The target was the flagellar protein FliJ, and the starting design was a 68-residue minibinder of two helices joined by a short loop.

Target sequence: MQKSPISTLIELAEKNSDEAAKRLGKTIHAHEETEKQLQLLLQYRDDYQQRFQDGAAKGLSAAQYGNFISFICKLDGAVDGQKQVVRDAEYKITMARTVWQESEKKRLSYNTLHGRTQTALQKKEAKRDQKNTDEHAARSFFYKR

Starting design: MSREMKRAMIAFLKLLISAIYELIDVYYDMIKEADEKYAKKIRRYIREDKQLIKDYEERIEELEEELA

A model of the two together, with the target as the first chain:
Amino acid sequence: MQKSPISTLIELAEKNSDEAAKRLGKTIHAHEETEKQLQLLLQYRDDYQQRFQDGAAKGLSAAQYGNFISFICKLDGAVDGQKQVVRDAEYKITMARTVWQESEKKRLSYNTLHGRTQTALQKKEAKRDQKNTDEHAARSFFYKR
Amino acid sequence: MSREMKRAMIAFLKLLISAIYELIDVYYDMIKEADEKYAKKIRRYIREDKQLIKDYEERIEELEEELA
């Protein structure tokens, strides 16, 4: 009885926006972890490419050469796979941001409605107050004497 | 991460572990003909590769627990 229906809707909208913001934060953190893993794989690839160059300078048998190339190709595949993981995490951020933006739009629209209702109520009360003041002034003027 | 992506990551890590074991075998071959300075470098590579395998095995366990 002490809460208005509009106040309840605003409270719910704020809760939903807070929950959406938390989910967005989780997707951002998850994306950061996938980027960190990609950077580690890229560092490993650079390191093994250098190891290959060092071995080639010392002389490699055909079999050894083939094994190095095969390994680097597999590492390239892992890098490509992790790039896809990063892109999927980026997509999840975009989706969570959209959900949060929609919840914010709803919150703002309820606040706008509340403001219009309060403004209309204030105008109605001001009209009533002005009418009472005019009646009081007319009554006072009449009885002066 | 989706369940599909976790399974794909596990498969990639297992492939990498297998490939690292093969490369360690190449390194043991190369030590036979390496001068001492290069042999020291190869022994370091083997140690680093063994640690990397351990790190990948731990990552696989984490992913498998998340899928359970």
């Amino acid at each position: 009885m002490q809460k208005s229906p509009i106040s309840t809707l605003i409270e719910l909208a704020e809760k939903n926006s807070d929950e959406a913001a938390k989910r967005l934060g989780k997707t951002i953190h998850a994306h950061e972890e996938t980027e960190k893993q990609l950077q580690l794989l890229l560092q490993y690839r650079d390191d093994y490419q250098q190891r290959f160059q060092d071995g080639a300078a010392k002389g490699l048998s055909a079999a050894q050469y083939g094994n190095f190339i095969s390994f680097i190709c597999k590492l390239d595949g892992a890098v490509d796979g992790q790039k896809q993981v990063v892109r999927d995490a980026e997509y999840k951020i975009t989706m969570a941001r959209t959900v949060w933006q929609e919840s914010e739009k709803k919150r703002l629209s309820y606040n706008t409605l509340h403001g219009r209702t309060q403004t209309a109520l204030q105008k109605k009360e001001a009209k009533r107050d002005q009418k009472n003041t005019d009646e009081h002034a007319a009554r006072s003027f009449f009885y002066k004497r | 991460m989706s369940r599909e992506m976790k399974r794909a990551m596990i498969a990639f890590l297992k492939l990498l572990i297998s490939a690292i074991y093969e490369l360690i075998d190449v390194y043991y071959d190369m030590i036979k003909e390496a001068d001492e300075k290069y042999a020291k470098k190869i022994r370091r590579y083997i140690r680093e590769d063994k640690q990397l395998i351990k790190d990948y095995e731990e990552r696989i366990e984490e992913l498998e627990e998340e899928l359970a």

The binder's first helix lay along the target's helical surface from V85 and D88, past K74, F71 and F68, to L60. Its second helix ran back past the target's K58, D54, R51, Y48 and Y44, mixing salt bridges with aromatic packing. All structures and binding changes described here were computed, and none was measured.

## Trial 1: Y27Q

Y27, on the binder's first helix, hydrogen-bonded to the target's R51 and packed against F68. In the modelled complex, Y27Q enhanced affinity, and it became the running best. Glutamine kept the bond to R51 and gave up F68. That suggests the ring was dispensable, although the contacts do not explain the gain.

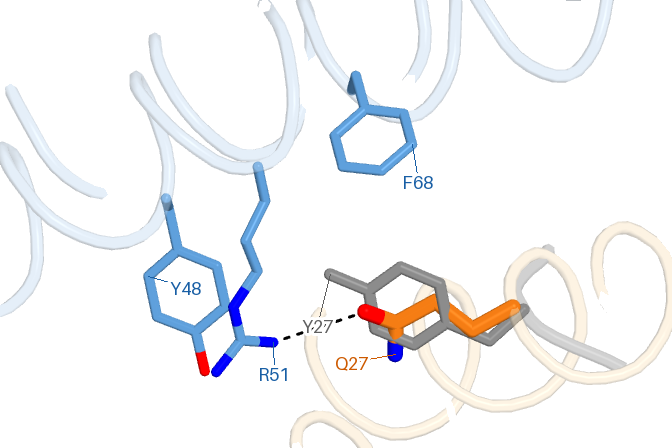
Y27Q beside the target's Y48, R51 and F68, with the old side chain gray, the new one orange and target residues blue. The close-ups each come from a single predicted structure, whose polar contacts are dashed; the discussion ignores those that don't recur across predictions.

## Trial 2: I20K

I20, midway along the first helix, rested against the target's F71. Put simply, I20K was predicted to make the binder stick far less tightly. The variant had no reliable docked arrangement. Lysine probably brought a charge into a greasy spot where shedding its water would be costly.

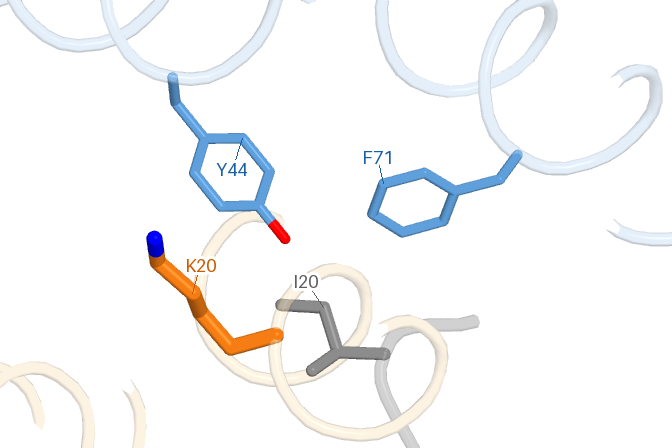
I20K with the target's Y44 and F71.

## Trial 3: D29N

D29, late in the first helix, only grazed the target's Q64. The calculation had D29N binding much worse. Asparagine found no lasting partner. Binder M30 lost the target's L60 and F68, and binder Y38 lost its bond to the G55 backbone, while binder M5 picked up Q84 and Y56 picked up L41. The penalty may reflect this wider shift, since the aspartate itself contributed little contact.

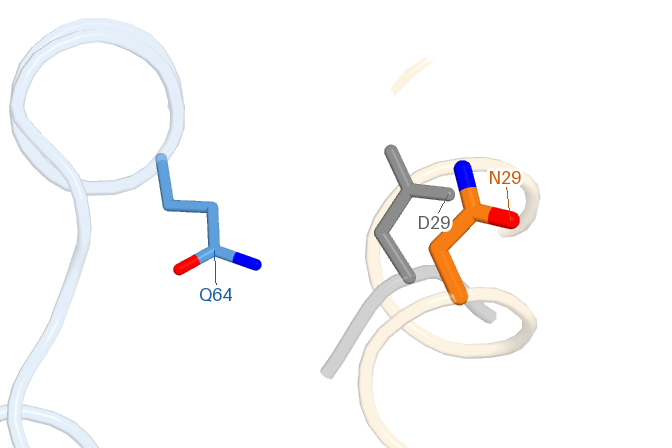
D29N near the target's Q64.

## Trial 4: L15K

L15, on the first helix, packed against the target's K74. L15K was a predicted regression from the running best. The lysine made no persistent contact, though binder L16 gained the target's F71. Leucine can lie along the hydrocarbon stem of K74, whereas a second lysine would likely be repelled by its charge.

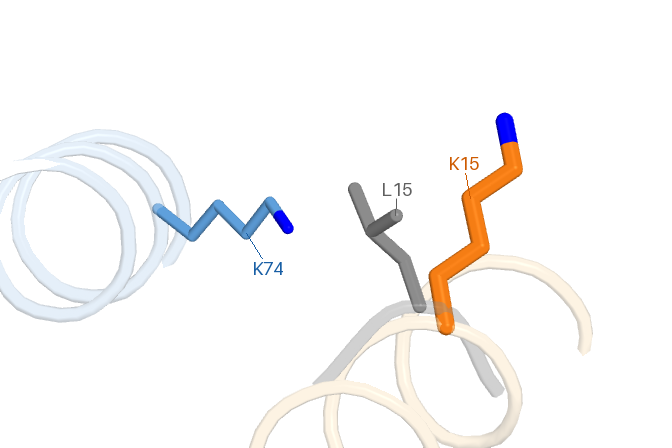
L15K next to the target's K74.

## Trial 5: Y38H

Y38, early in the second helix, packed on the target's K58 and hydrogen-bonded to the backbone of G55. Y38H came out as strongly affinity-lowering in the prediction. No trustworthy pose emerged. Histidine is shorter and more polar, and may have been unable to cover K58 as tyrosine did.

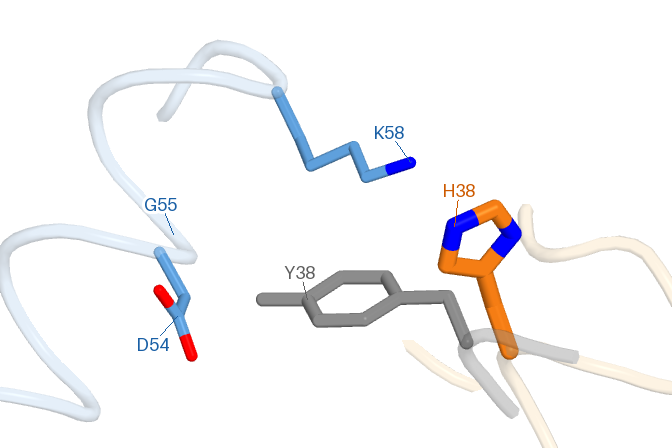
Y38H, with the variant laid onto the earlier design's pose, beside the target's D54, G55 and K58.

## Trial 6: L16K

In the running best, L16 on the first helix leaned on the target's K74. For the complex, L16K meant a large drop in computed affinity. The binder docked differently, with the lysine packing on the target's Q84 and forming a salt bridge to D88. Presumably the charge fitted poorly near K74, and the new ion pair could not make up for the original arrangement.

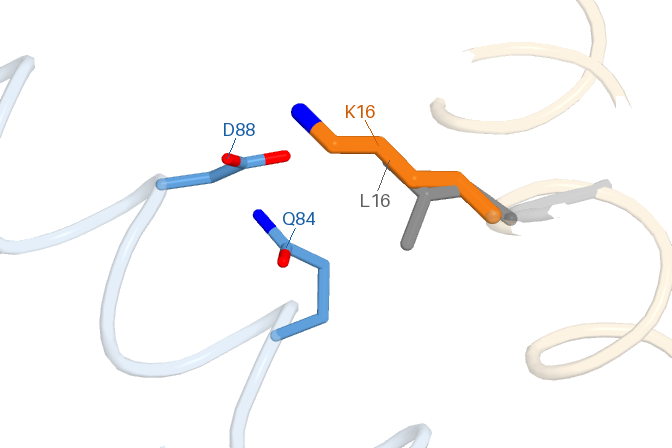
L16K, with the old binder laid onto the new pose, beside the target's Q84 and D88.

## Trial 7: M5H

M5, near the start of the first helix, packed on the target's V85. With M5H, the binder was expected to hold on less tightly. Histidine kept no steady contact. A flexible, nonpolar methionine probably fits against valine more easily than a rigid, polar ring does.

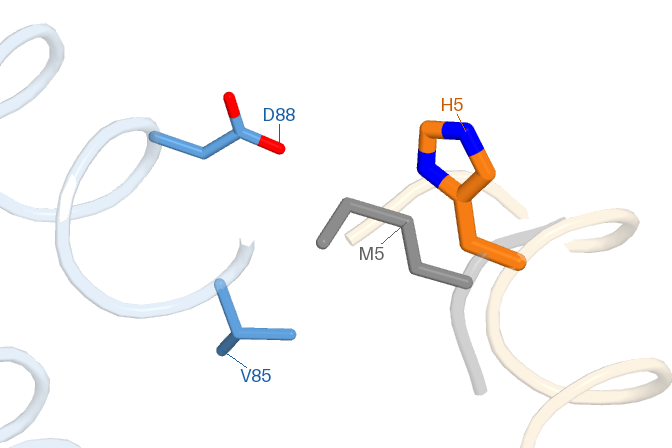
M5H with the target's V85 and D88.

## Trial 8: A19R

A19, in the middle of the first helix, sat against the target's F71 and K74. A19R made predicted binding far worse. The model could not place the variant with confidence. Arginine likely had too little room here, and it would also have put a positive charge beside K74.

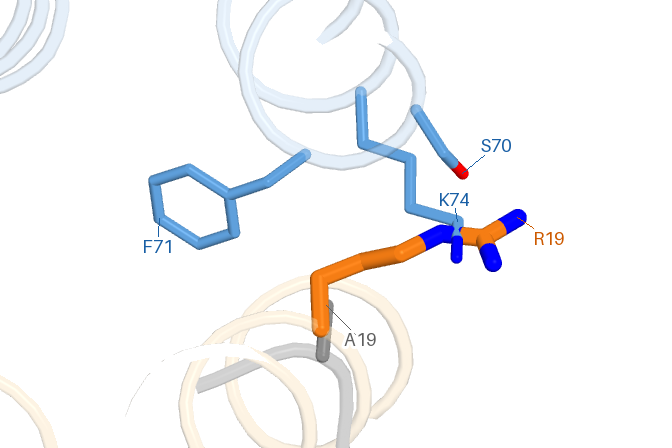
A19R, with the variant laid onto the earlier design's pose, near the target's S70, F71 and K74.

## Trial 9: F12N

F12, on the first helix, lay over the target's G77 and A78. F12N was a computed improvement and took over as the running best, alongside Y27Q. Asparagine packed on the target's G81 and hydrogen-bonded to its backbone and to Q82. Binder M1 also gained the target's A30, and M5 gained A89 and K92. Glycine leaves the target backbone accessible, and a small amide seems to have suited that surface while letting the binder's N-terminal end settle closer.

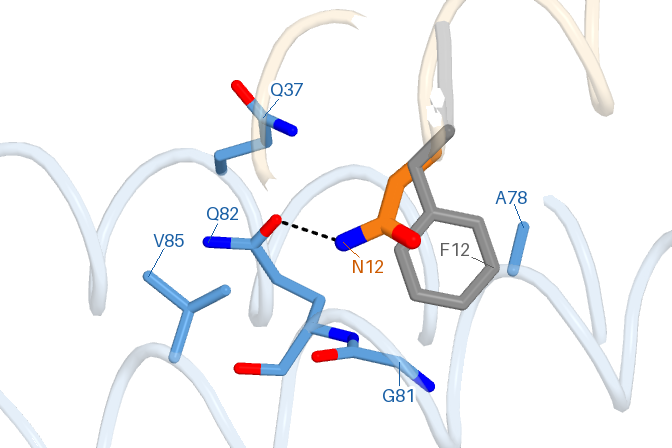
F12N, with the old binder laid onto the new pose, among the target's Q37, A78, G81, Q82 and V85.

## Trial 10: A19S

The first helix's A19 still packed on the target's F71 and K74. The model marked A19S as affinity-lowering. Serine kept only F71. Binder L15 lost K74, N12 lost its packing on G81 and the M9 backbone lost its bond to Q37, though M1 gained T34. Taken with the arginine result, this suggests a site suited to something both small and nonpolar.

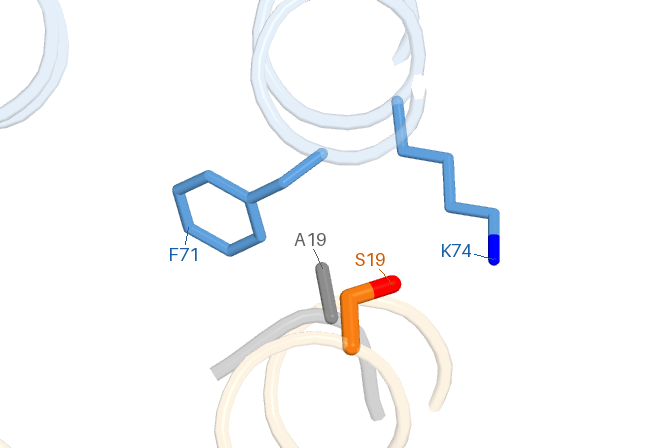
A19S against the target's F71 and K74.

## Trial 11: D49F

D49, on the second helix, formed a salt bridge with the target's R51 and both packed on and hydrogen-bonded to Y48. In the predicted complex, D49F sharply reduced affinity. No dependable binding mode was found. Phenylalanine can make neither polar interaction, and its bulk may also have crowded the site.

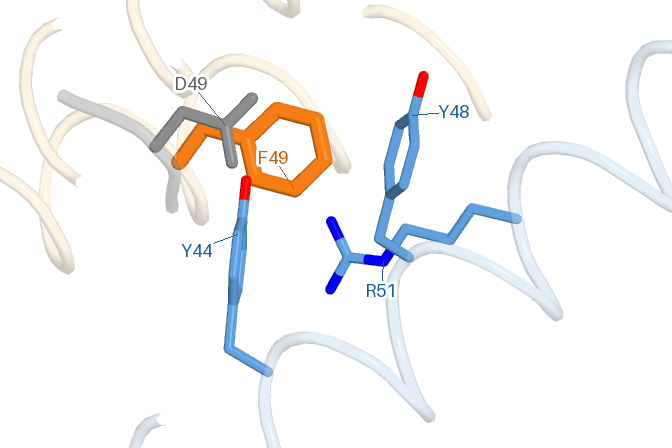
D49F with the target's Y44, Y48 and R51.

## Trial 12: Y56L

Y56, farther along the second helix, packed on the target's Y44. Simply put, Y56L was predicted to tighten the binder's hold, and it was carried forward with Y27Q/F12N. Leucine only brushed Y44, but binder L16 now packed against that ring. Removing the larger side chain may have let Y44 meet the first helix. The gain came even though binder Y38 lost its bond to the G55 backbone, so that bond appears dispensable.

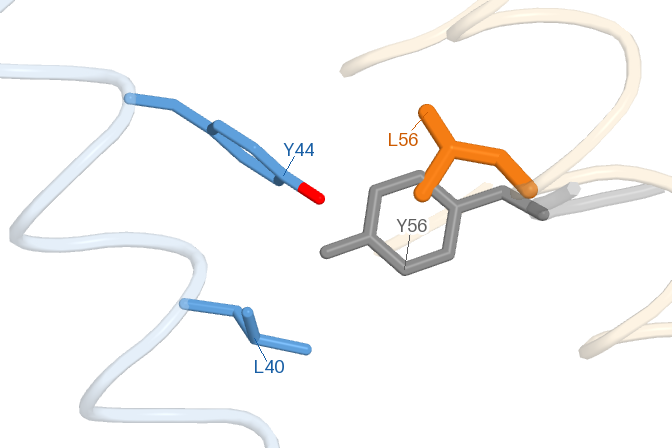
Y56L beside the target's L40 and Y44.

## Trial 13: L63M

L63, near the end of the second helix, made only glancing contact with the target's Q37. By the calculation, L63M bound about the same, and it was not kept. Methionine was just as peripheral, as one might expect for a conservative swap at the edge. Binder N12 regained a bond to the G81 backbone that had lapsed in the running best, without evident benefit.

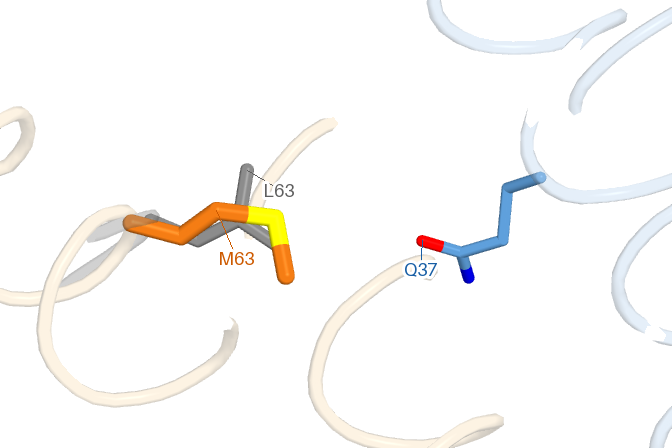
L63M near the target's Q37.

## Trial 14: L13H

L13, on the first helix, packed on the target's Q37. L13H was a step back from the running best in modelled binding. Histidine still touched Q37, but binder M1 lost the target's E33, M5 lost K92 and M9 lost T34. The polar ring may have disturbed how the binder's N-terminal stretch was seated.

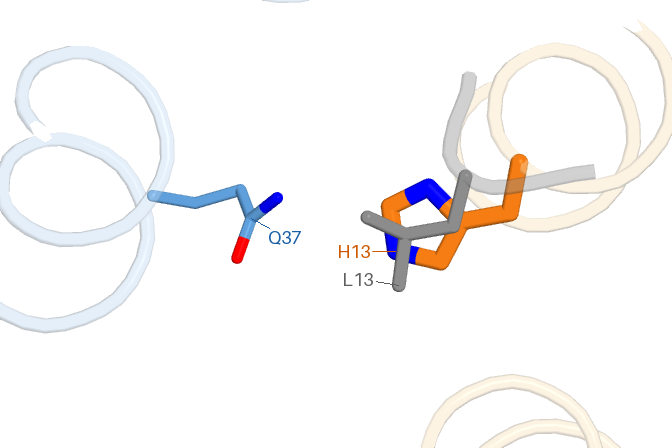
L13H against the target's Q37.

## Trial 15: D29N

By now D29, on the first helix, hydrogen-bonded to the target's Q64. This time D29N was predicted to roughly preserve affinity, and the running best stood. Asparagine again had no stable partner. Binder L15 lost K74, V26 lost Q64 and M30 lost L60, while N12 bonded to the G81 backbone. The contacts do not explain why this mutation had cost so much earlier, though the intervening mutations may have made the interface more tolerant.

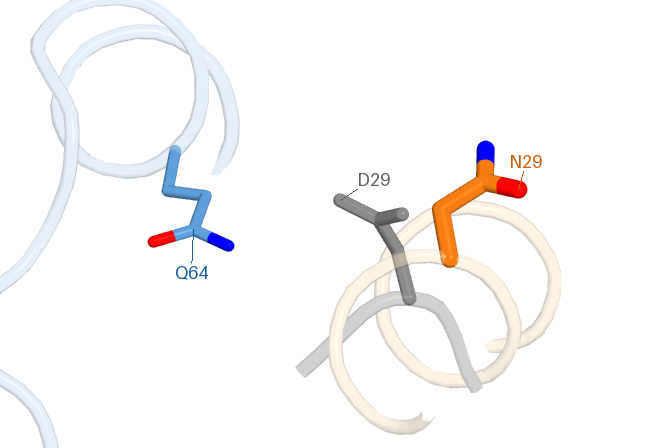
D29N in the later design, with the target's Q64.

## Trial 16: Q27Y

Q27, on the first helix, hydrogen-bonded to the target's R51, and Q27Y restored the starting residue. In the modelled complex the mutation was about neutral, so glutamine stayed. Tyrosine also bonded to R51. Binder N12 gained the G81 backbone bond, while L15 lost K74 and both V26 and D29 lost Q64. Glutamine's earlier advantage therefore seems to have depended on the surrounding sequence.

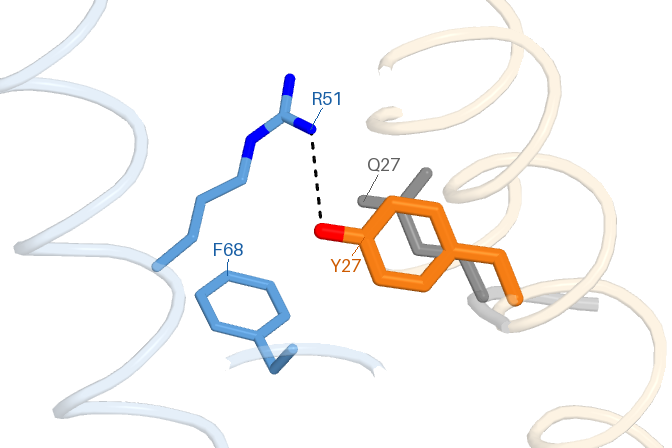
Q27Y with the target's R51 and F68.

## The final design

The best design overall was F12N/Y27Q/Y56L. It was predicted to bind far better than the start, with a confidently modelled interface.

Final sequence: MSREMKRAMIANLKLLISAIYELIDVQYDMIKEADEKYAKKIRRYIREDKQLIKDLEERIEELEEELA

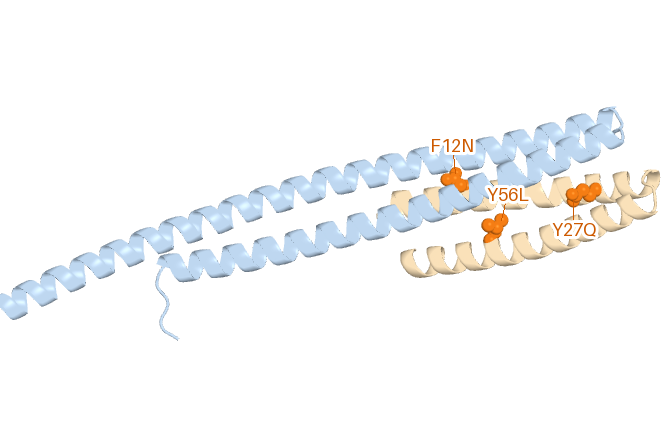
The final complex, with the target pale blue, the binder pale orange and the side chains that differ from the start as orange spheres.

## What the target wants

The predictions favor a nonpolar face on the binder's first helix: methionine at 5 against the target's V85, leucines at 13, 15 and 16 against Q37, K74 and Y44, and alanine at 19 against F71 and K74. Isoleucine was also preferred to lysine at 20. Binder M1, M9, L23, V26, M30 and L52 add packing in the final model but were never varied.

Polar groups are favored where they have partners: asparagine at binder position 12 by the target's G81 and Q82, glutamine or tyrosine at 27 for R51, and aspartate at 49 for Y48 and R51. Tyrosine at 38 suits the target's K58, while leucine is preferred to tyrosine at 56, near Y44. Position 63 accepts leucine or methionine, and aspartate is the safer choice at 29.

The predictions argue against positive charge near the target's F71 and K74, histidine at binder positions 5, 13 or 38, even a small hydroxyl at 19, and a bulky hydrophobe at 49.